User: My target is a thioesterase from Fastidiosibacteraceae, and I have a 65-residue minibinder.

Target: MQIFKTYFNVMPEHIDANKHVSNIVYIKWMQDIAVMHSDACGWDTKRYHQNHCTWVAKTHFIDYIKQVFLNEVIEARTWVDEIKRSTALRKYEFINQLGEIVAKAETNWVFINTETQRTQRVLPEVREDFERFRSSEYSEAADLLNSDEPSL

Starting design: SLEEIIKLEREFKKWGKEFLRKAGKEFEEEKKKGKGPEIAKKQFIEARRKYFAYLRRKRELERKL

Modelled complex:
Amino acid sequence: MQIFKTYFNVMPEHIDANKHVSNIVYIKWMQDIAVMHSDACGWDTKRYHQNHCTWVAKTHFIDYIKQVFLNEVIEARTWVDEIKRSTALRKYEFINQLGEIVAKAETNWVFINTETQRTQRVLPEVREDFERFRSSEYSEAADLLNSDEPSL
Amino acid sequence: SLEEIIKLEREFKKWGKEFLRKAGKEFEEEKKKGKGPEIAKKQFIEARRKYFAYLRRKRELERKL
Repeated sequence: MQIFKTYFNVMPEHIDANKHVSNIVYIKWMQDIAVMHSDACGWDTKRYHQNHCTWVAKTHFIDYIKQVFLNEVIEARTWVDEIKRSTALRKYEFINQLGEIVAKAETNWVFINTETQRTQRVLPEVREDFERFRSSEYSEAADLLNSDEPSL
Repeated sequence: SLEEIIKLEREFKKWGKEFLRKAGKEFEEEKKKGKGPEIAKKQFIEARRKYFAYLRRKRELERKL
């Protein structure tokens, strides 16, 4: 099973008045990694538009476990737990450079026809391409460029 | 000894602060080259390696108590 991963550096614009990452920033990171994962499955924004469809976030749930500070490096992980008829549950984990989970999250996505603005059934091609990514083996090529770290 | 463990923990915390400072500078430089994601991944892996080394050494010292 393959989980999608990307990496964020904590920048000054991410920091609130309390000197840690703003709670709102996590929503931006969640959207970014969801788009990146969809692109990796073969479904970028252009392809959704050409097929007159899109995903719209209905709900977010975020559990803020540990504060995160300037210059920390975050591994963001995401996967789609379940694709139902017209919805998908996306899960996220955010991990700091020490391997500590700093946040967990979920988004319930709804599949929409952009011409009618109504809920529609997830296209078979979308379902198949996400499942293909999930079923594939982890690729070490991108990780081997600069790493000898054992997997956790 | 407890003294060795405390020293090890202090040294790791000092390394952590310096790592974060250097990571911020390095990321800003590499981001300008369009290599932000690559450097962020490299920095993450480096920190994980250091943390595992720290844990191994701490466990060795704890066995001697």

How does it sit?

Expert: It uses two helices. On the first, binder Phe12 and Phe19 rest on target Leu98 and Gln97 respectively, Leu20 on Asn71 and Glu72, Phe27 on Asn9 and Met11, and Glu28 on Met11.

On the second, binder Ala40 and Lys41 lie against target Tyr7, and Gln43 hydrogen-bonds to Asn9. Binder Phe44 covers a patch made mostly of strands, while Ala47, Arg48 and Tyr51 meet the target's Gln97–Gly99 loop. All structures and outcomes here come from computation, not experiment.

User: What does the binder mutation F52K do in round one?

Expert: It is predicted to be advantageous, and this variant becomes the incumbent, the design that subsequent mutations build on. Phe52, on the second helix, only grazes target Glu149, and lysine has no lasting contact. A polar residue may suit this acidic edge better, though no specific contact explains the gain.

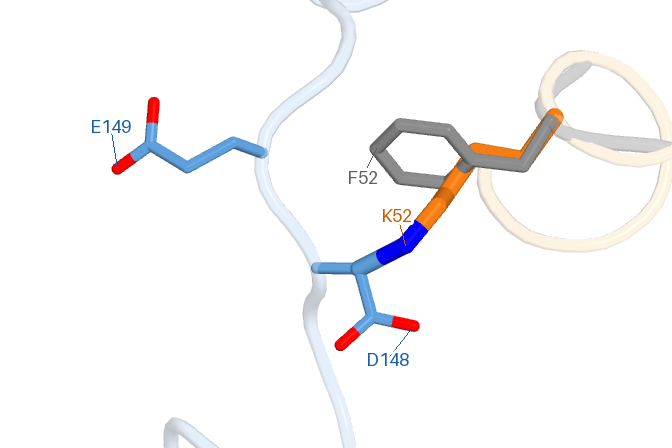
F52K near target Asp148 and Glu149, with the old binder overlaid on the new pose, the old side chain gray, the new one orange and target residues blue. In every panel, a dashed line is a polar contact in that particular model; the text counts only contacts that most of the models share.

User: And R48A?

Expert: It ranks far lower. Arg48 lies along the target's Gln97–Gly99 loop and hydrogen-bonds to the Leu98 backbone. With alanine there is no reliable pose, which suggests that arginine's reach and hydrogen bond help anchor the helix.

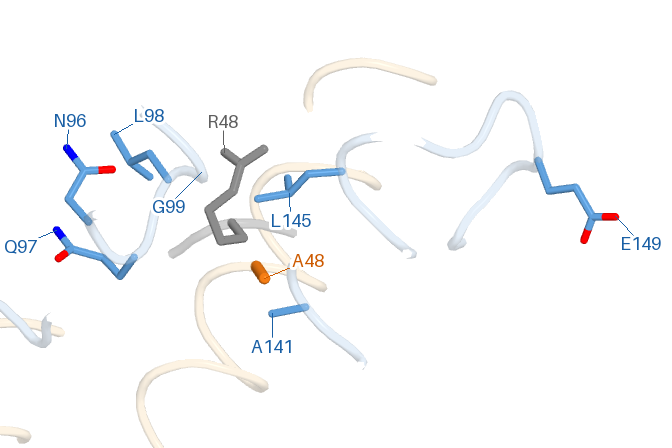
R48A beside target Gln97, Leu98 and Gly99.

User: What about E28I with K52N?

Expert: The pair is tolerated, with little change, so the incumbent stays. Isoleucine touches target Met11 as glutamate does, and position 52 still has no stable partner.

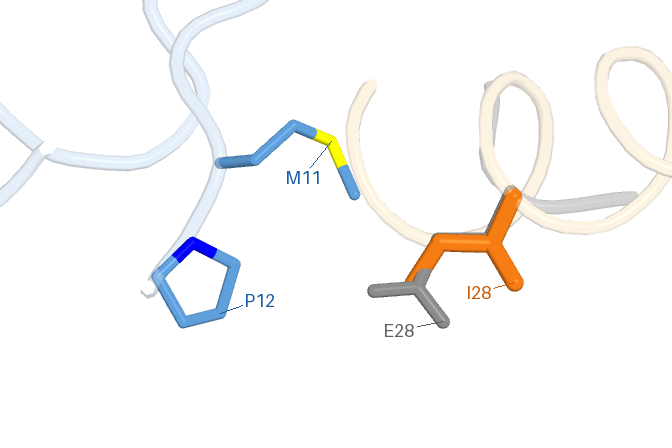
E28I beside target Met11 and Pro12.

User: How does K52R fare?

Expert: It ranks about level and is not kept. Arginine brushes target Leu145, and binder Ile45 picks up Leu144, but these peripheral contacts seem to add little.

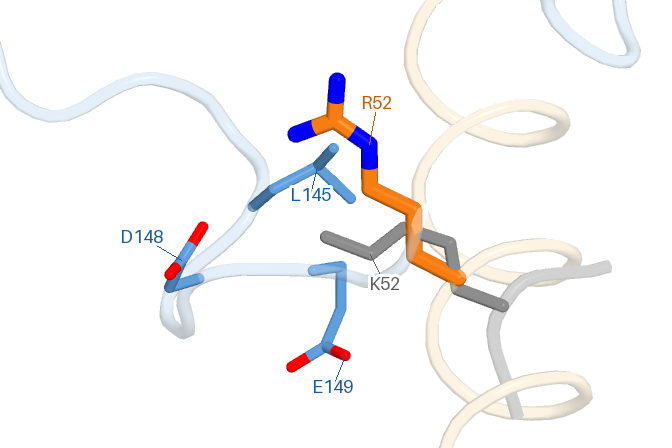
K52R near target Leu145, Asp148 and Glu149.

User: What happens with A40F in round five?

Expert: The predicted effect is strongly negative. Ala40 sits against target Tyr7, and with phenylalanine the binder cannot be placed confidently. The ring probably needs more room than this spot offers.

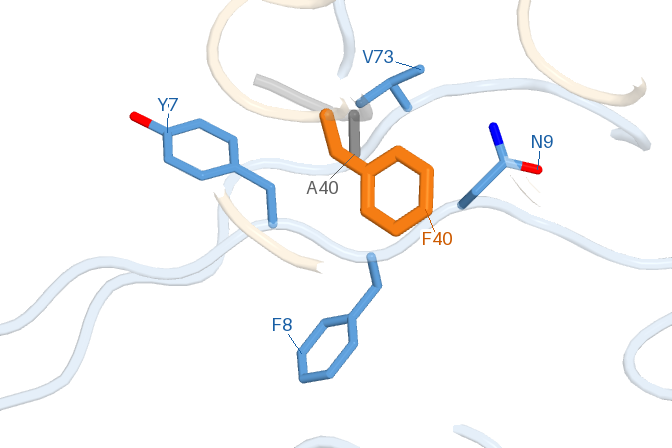
A40F with target Tyr7, Phe8, Asn9 and Val73.

User: And the charge reversal R21E?

Expert: The modelled interaction is essentially unchanged, and Arg21 stays. Either side chain only skims target Asn71, so charge appears unimportant here. Binder Leu20 gains a contact with target Gln97, without evident benefit.

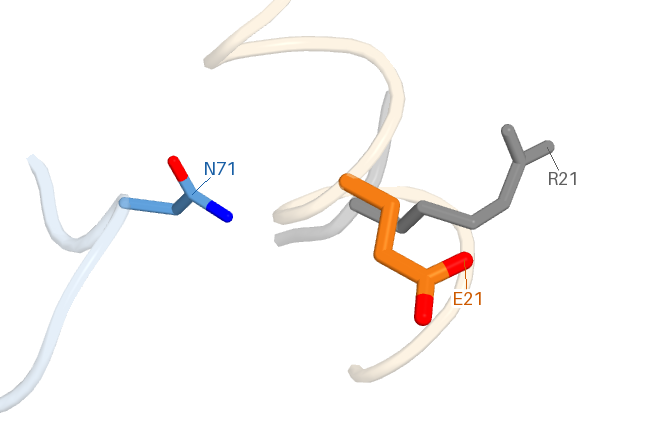
R21E beside target Asn71.

User: What does A40Q do?

Expert: It underperforms in silico. Glutamine keeps the contact with target Tyr7 and adds hydrogen bonds to its backbone and to Asn9, while binder Leu20 again reaches Gln97. Fitting a larger polar group here may cost more than those bonds repay.

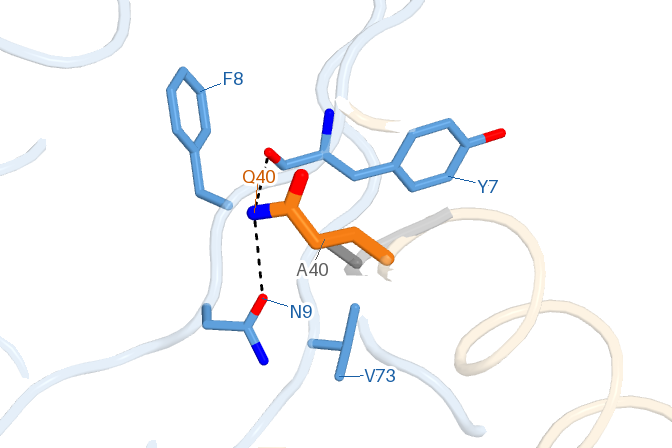
A40Q with target Tyr7, Phe8, Asn9 and Val73.

User: How about F44N?

Expert: This mutation is predicted to be severely damaging. Phe44 spans target Tyr7, Val73, Ile74, Glu75, Ile95, Asn96 and Gln97, whereas the asparagine variant has no dependable pose. A small amide presumably cannot replace a broad ring on this partly hydrophobic surface.

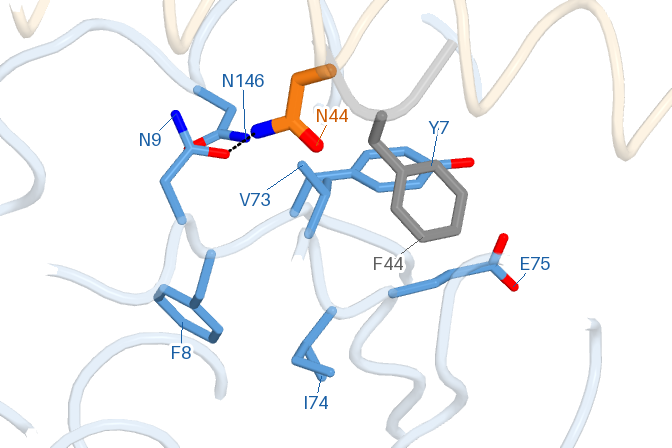
F44N facing target Tyr7, Val73, Ile74 and Glu75.

User: Round nine is F27Y. What follows?

Expert: It ranks far higher and joins Lys52 in the incumbent. Tyrosine keeps phenylalanine's contacts with target Asn9 and Met11 and adds Phe8. Elsewhere, the backbone of binder Ala23 hydrogen-bonds to target Asn9, Ala40 meets Phe8, and Leu20 meets Gln97. The added hydroxyl seems to settle both helices against this strand.

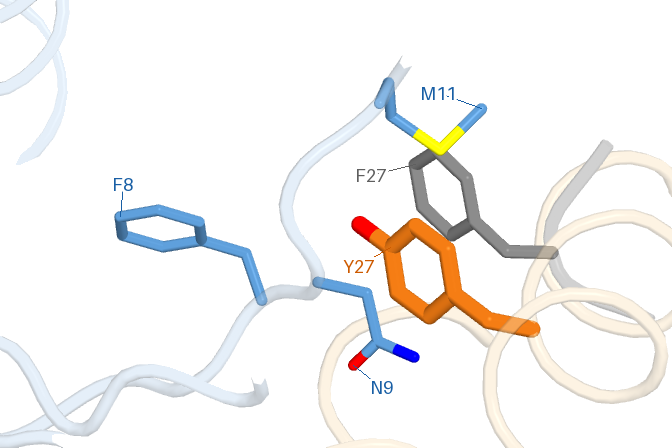
F27Y beside target Phe8, Asn9 and Met11.

User: What about Y27F together with K41R?

Expert: The modelled interaction gets much weaker. The contacts gained in the previous round disappear, while arginine rests on target Tyr7 as lysine does. Losing the hydroxyl is a likely cause, but this round alone cannot separate the two mutations.

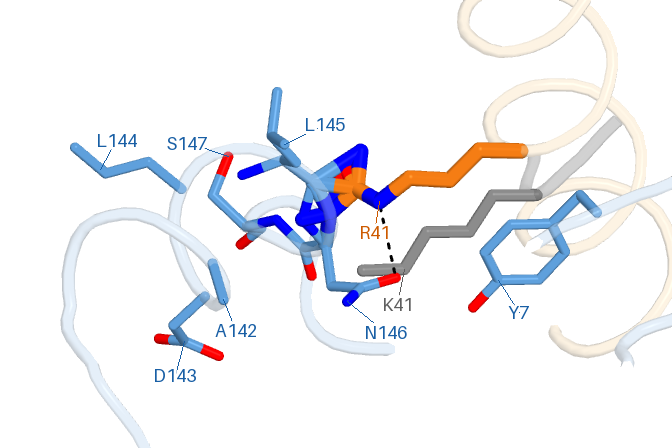
K41R, made alongside Y27F, near target Tyr7 and Asp143.

User: And K41R alone?

Expert: It ranks lower, so Lys41 stays. Arginine keeps target Tyr7 and adds a salt bridge to Glu140, and binder Arg49 reaches target Glu149. These contacts do not explain the decline. The drop is smaller than the pair's, suggesting that Y27F contributes there.

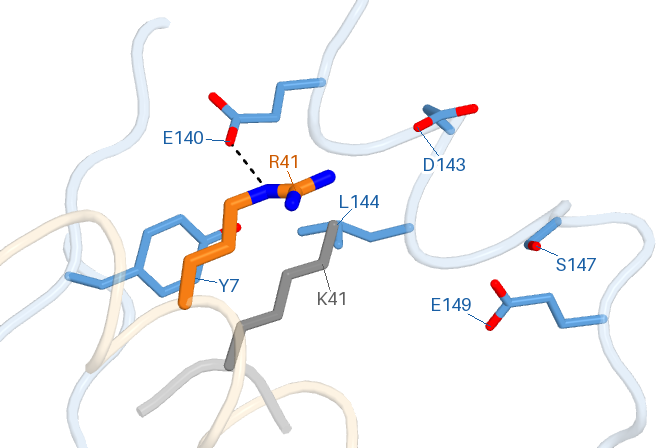
K41R near target Tyr7, Glu140 and Asp143.

User: What do G16M and G24S do together?

Expert: They outperform the incumbent in silico, and both are carried forward. Gly16 has no regular partner, whereas methionine lies on target Gln97. Gly24 scarcely reaches target Asn9 and Asn71, whereas serine sits against Asn71 and hydrogen-bonds to it. Binder Leu20 loses target Glu72, and Gln43 loses Val73. Replacing glycines may also steady the first helix, but neither mutation can be credited alone.

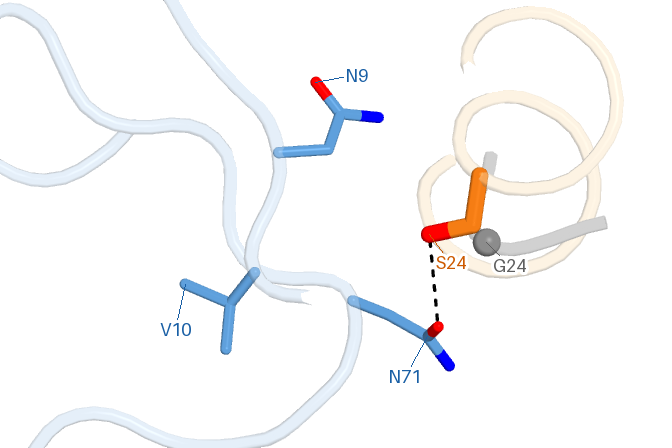
G24S near target Asn9, Val10 and Asn71.

User: How does Y27L compare?

Expert: It underperforms by a wide margin in silico. In the incumbent, Tyr27 touches target Phe8, Asn9 and Met11 and also hydrogen-bonds to the Leu152 backbone. Leucine retains only Asn9, and binder Ala23, Ser24 and Ala40 lose contacts too. Taken with the phenylalanine results, this suggests that hydrophobic bulk cannot substitute for a hydroxyl-bearing ring.

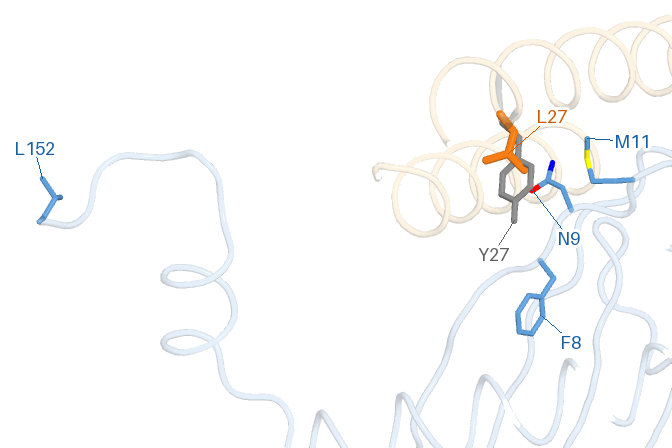
Y27L with target Phe8, Asn9, Met11 and Leu152.

User: And K41V?

Expert: It is predicted to be very damaging. Lys41 now forms a salt bridge with target Asp143 besides touching Tyr7. Valine keeps only Tyr7, and the pose shifts: binder Ala23 loses its bond to target Asn9, and Tyr27 and Ala40 both leave Phe8. Since arginine also falls short, lysine's shape may matter along with its charge.

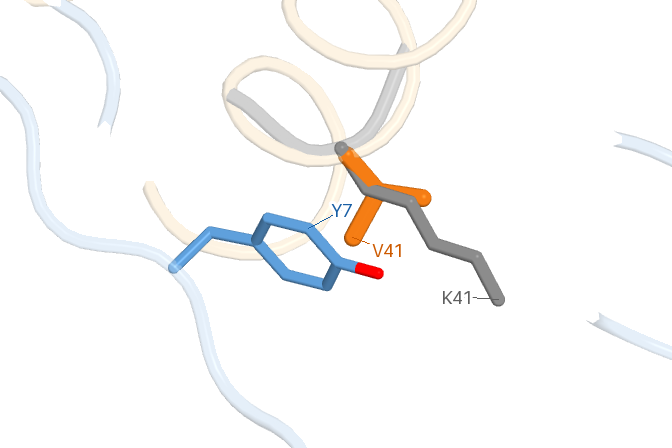
K41V beside target Tyr7, with the old binder overlaid on the new pose.

User: What does S24N do in round fifteen?

Expert: The predicted effect is negative. Asparagine preserves serine's bond to target Asn71, adds bonds to Asn9 and the Val10 backbone, and touches Met11. However, binder Tyr27 loses target Phe8, so the larger side chain may disturb its neighbour's fit.

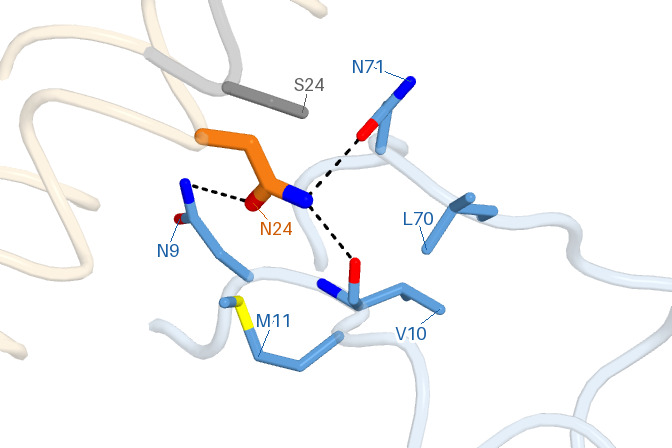
S24N among target Asn9, Val10, Met11 and Asn71.

User: What about A40F on the current incumbent?

Expert: It ranks far lower. Alanine touches target Tyr7 and Phe8, while phenylalanine touches Tyr7 and Asn9. Binder Ala23 loses its bond to target Asn9, Ser24 its packing on Asn71, and Tyr27 its contact with Phe8. The ring plausibly props the binder away from the strand.

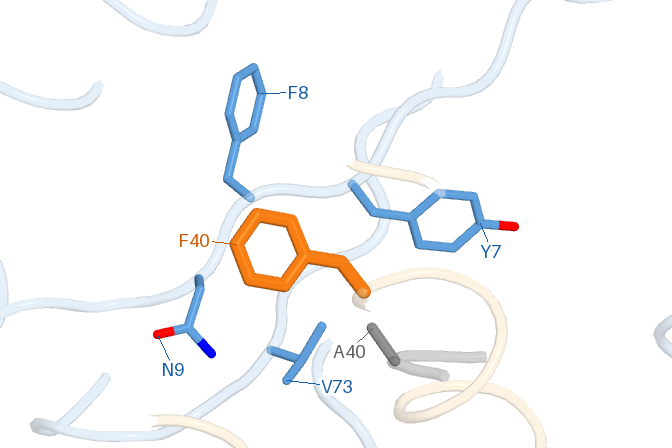
A40F beside target Tyr7, Phe8, Asn9 and Val73.

User: And E28W with K31Q?

Expert: The predicted effect is about neutral, and neither is kept. Tryptophan rests on target Met11 as glutamate does. Glutamine gives up Lys31's packing and backbone hydrogen bond with target Leu152, and only grazes Met11. Both positions may be permissive, though opposing effects could cancel.

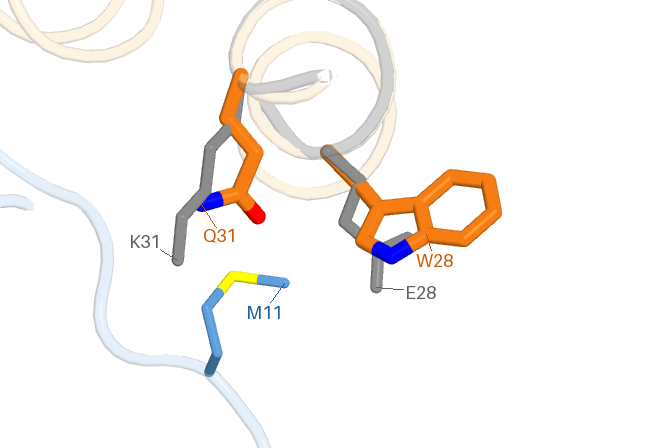
E28W and K31Q near target Met11, with the old binder overlaid on the new pose.

User: Which design ranks highest overall?

Expert: The one carrying G16M, G24S, F27Y and F52K. It ranks far higher than the start, with a confidently predicted interface.

Final design: SLEEIIKLEREFKKWMKEFLRKASKEYEEEKKKGKGPEIAKKQFIEARRKYKAYLRRKRELERKL

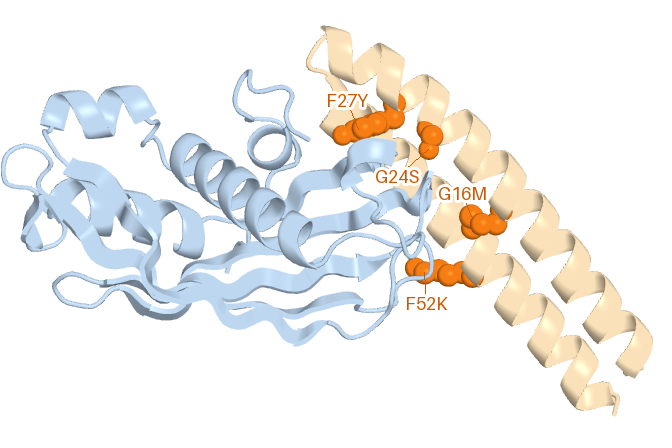
The final complex, with the target pale blue, the binder pale orange and side chains that differ from the start as orange spheres.

User: So what does this target want from a binder?

Expert: The predictions favor a broad aromatic at binder position 44, on the target patch around Val73 and Ile95, and arginine at 48, along the Gln97–Gly99 loop. Against the target's Tyr7–Asn9 strand, they favor tyrosine at 27, a small alanine at 40 and lysine at 41, within reach of target Asp143. Binder Met16 and Ser24 are favored as a pair, and position 52 appears to accept various polar residues.

They disfavor shortening binder residues 44 or 48, enlarging 40, placing asparagine at 24, or replacing Tyr27 or Lys41, even with close relatives. Extra polar contacts alone are a poor guide, since A40Q, K41R and S24N all add them and still rank lower.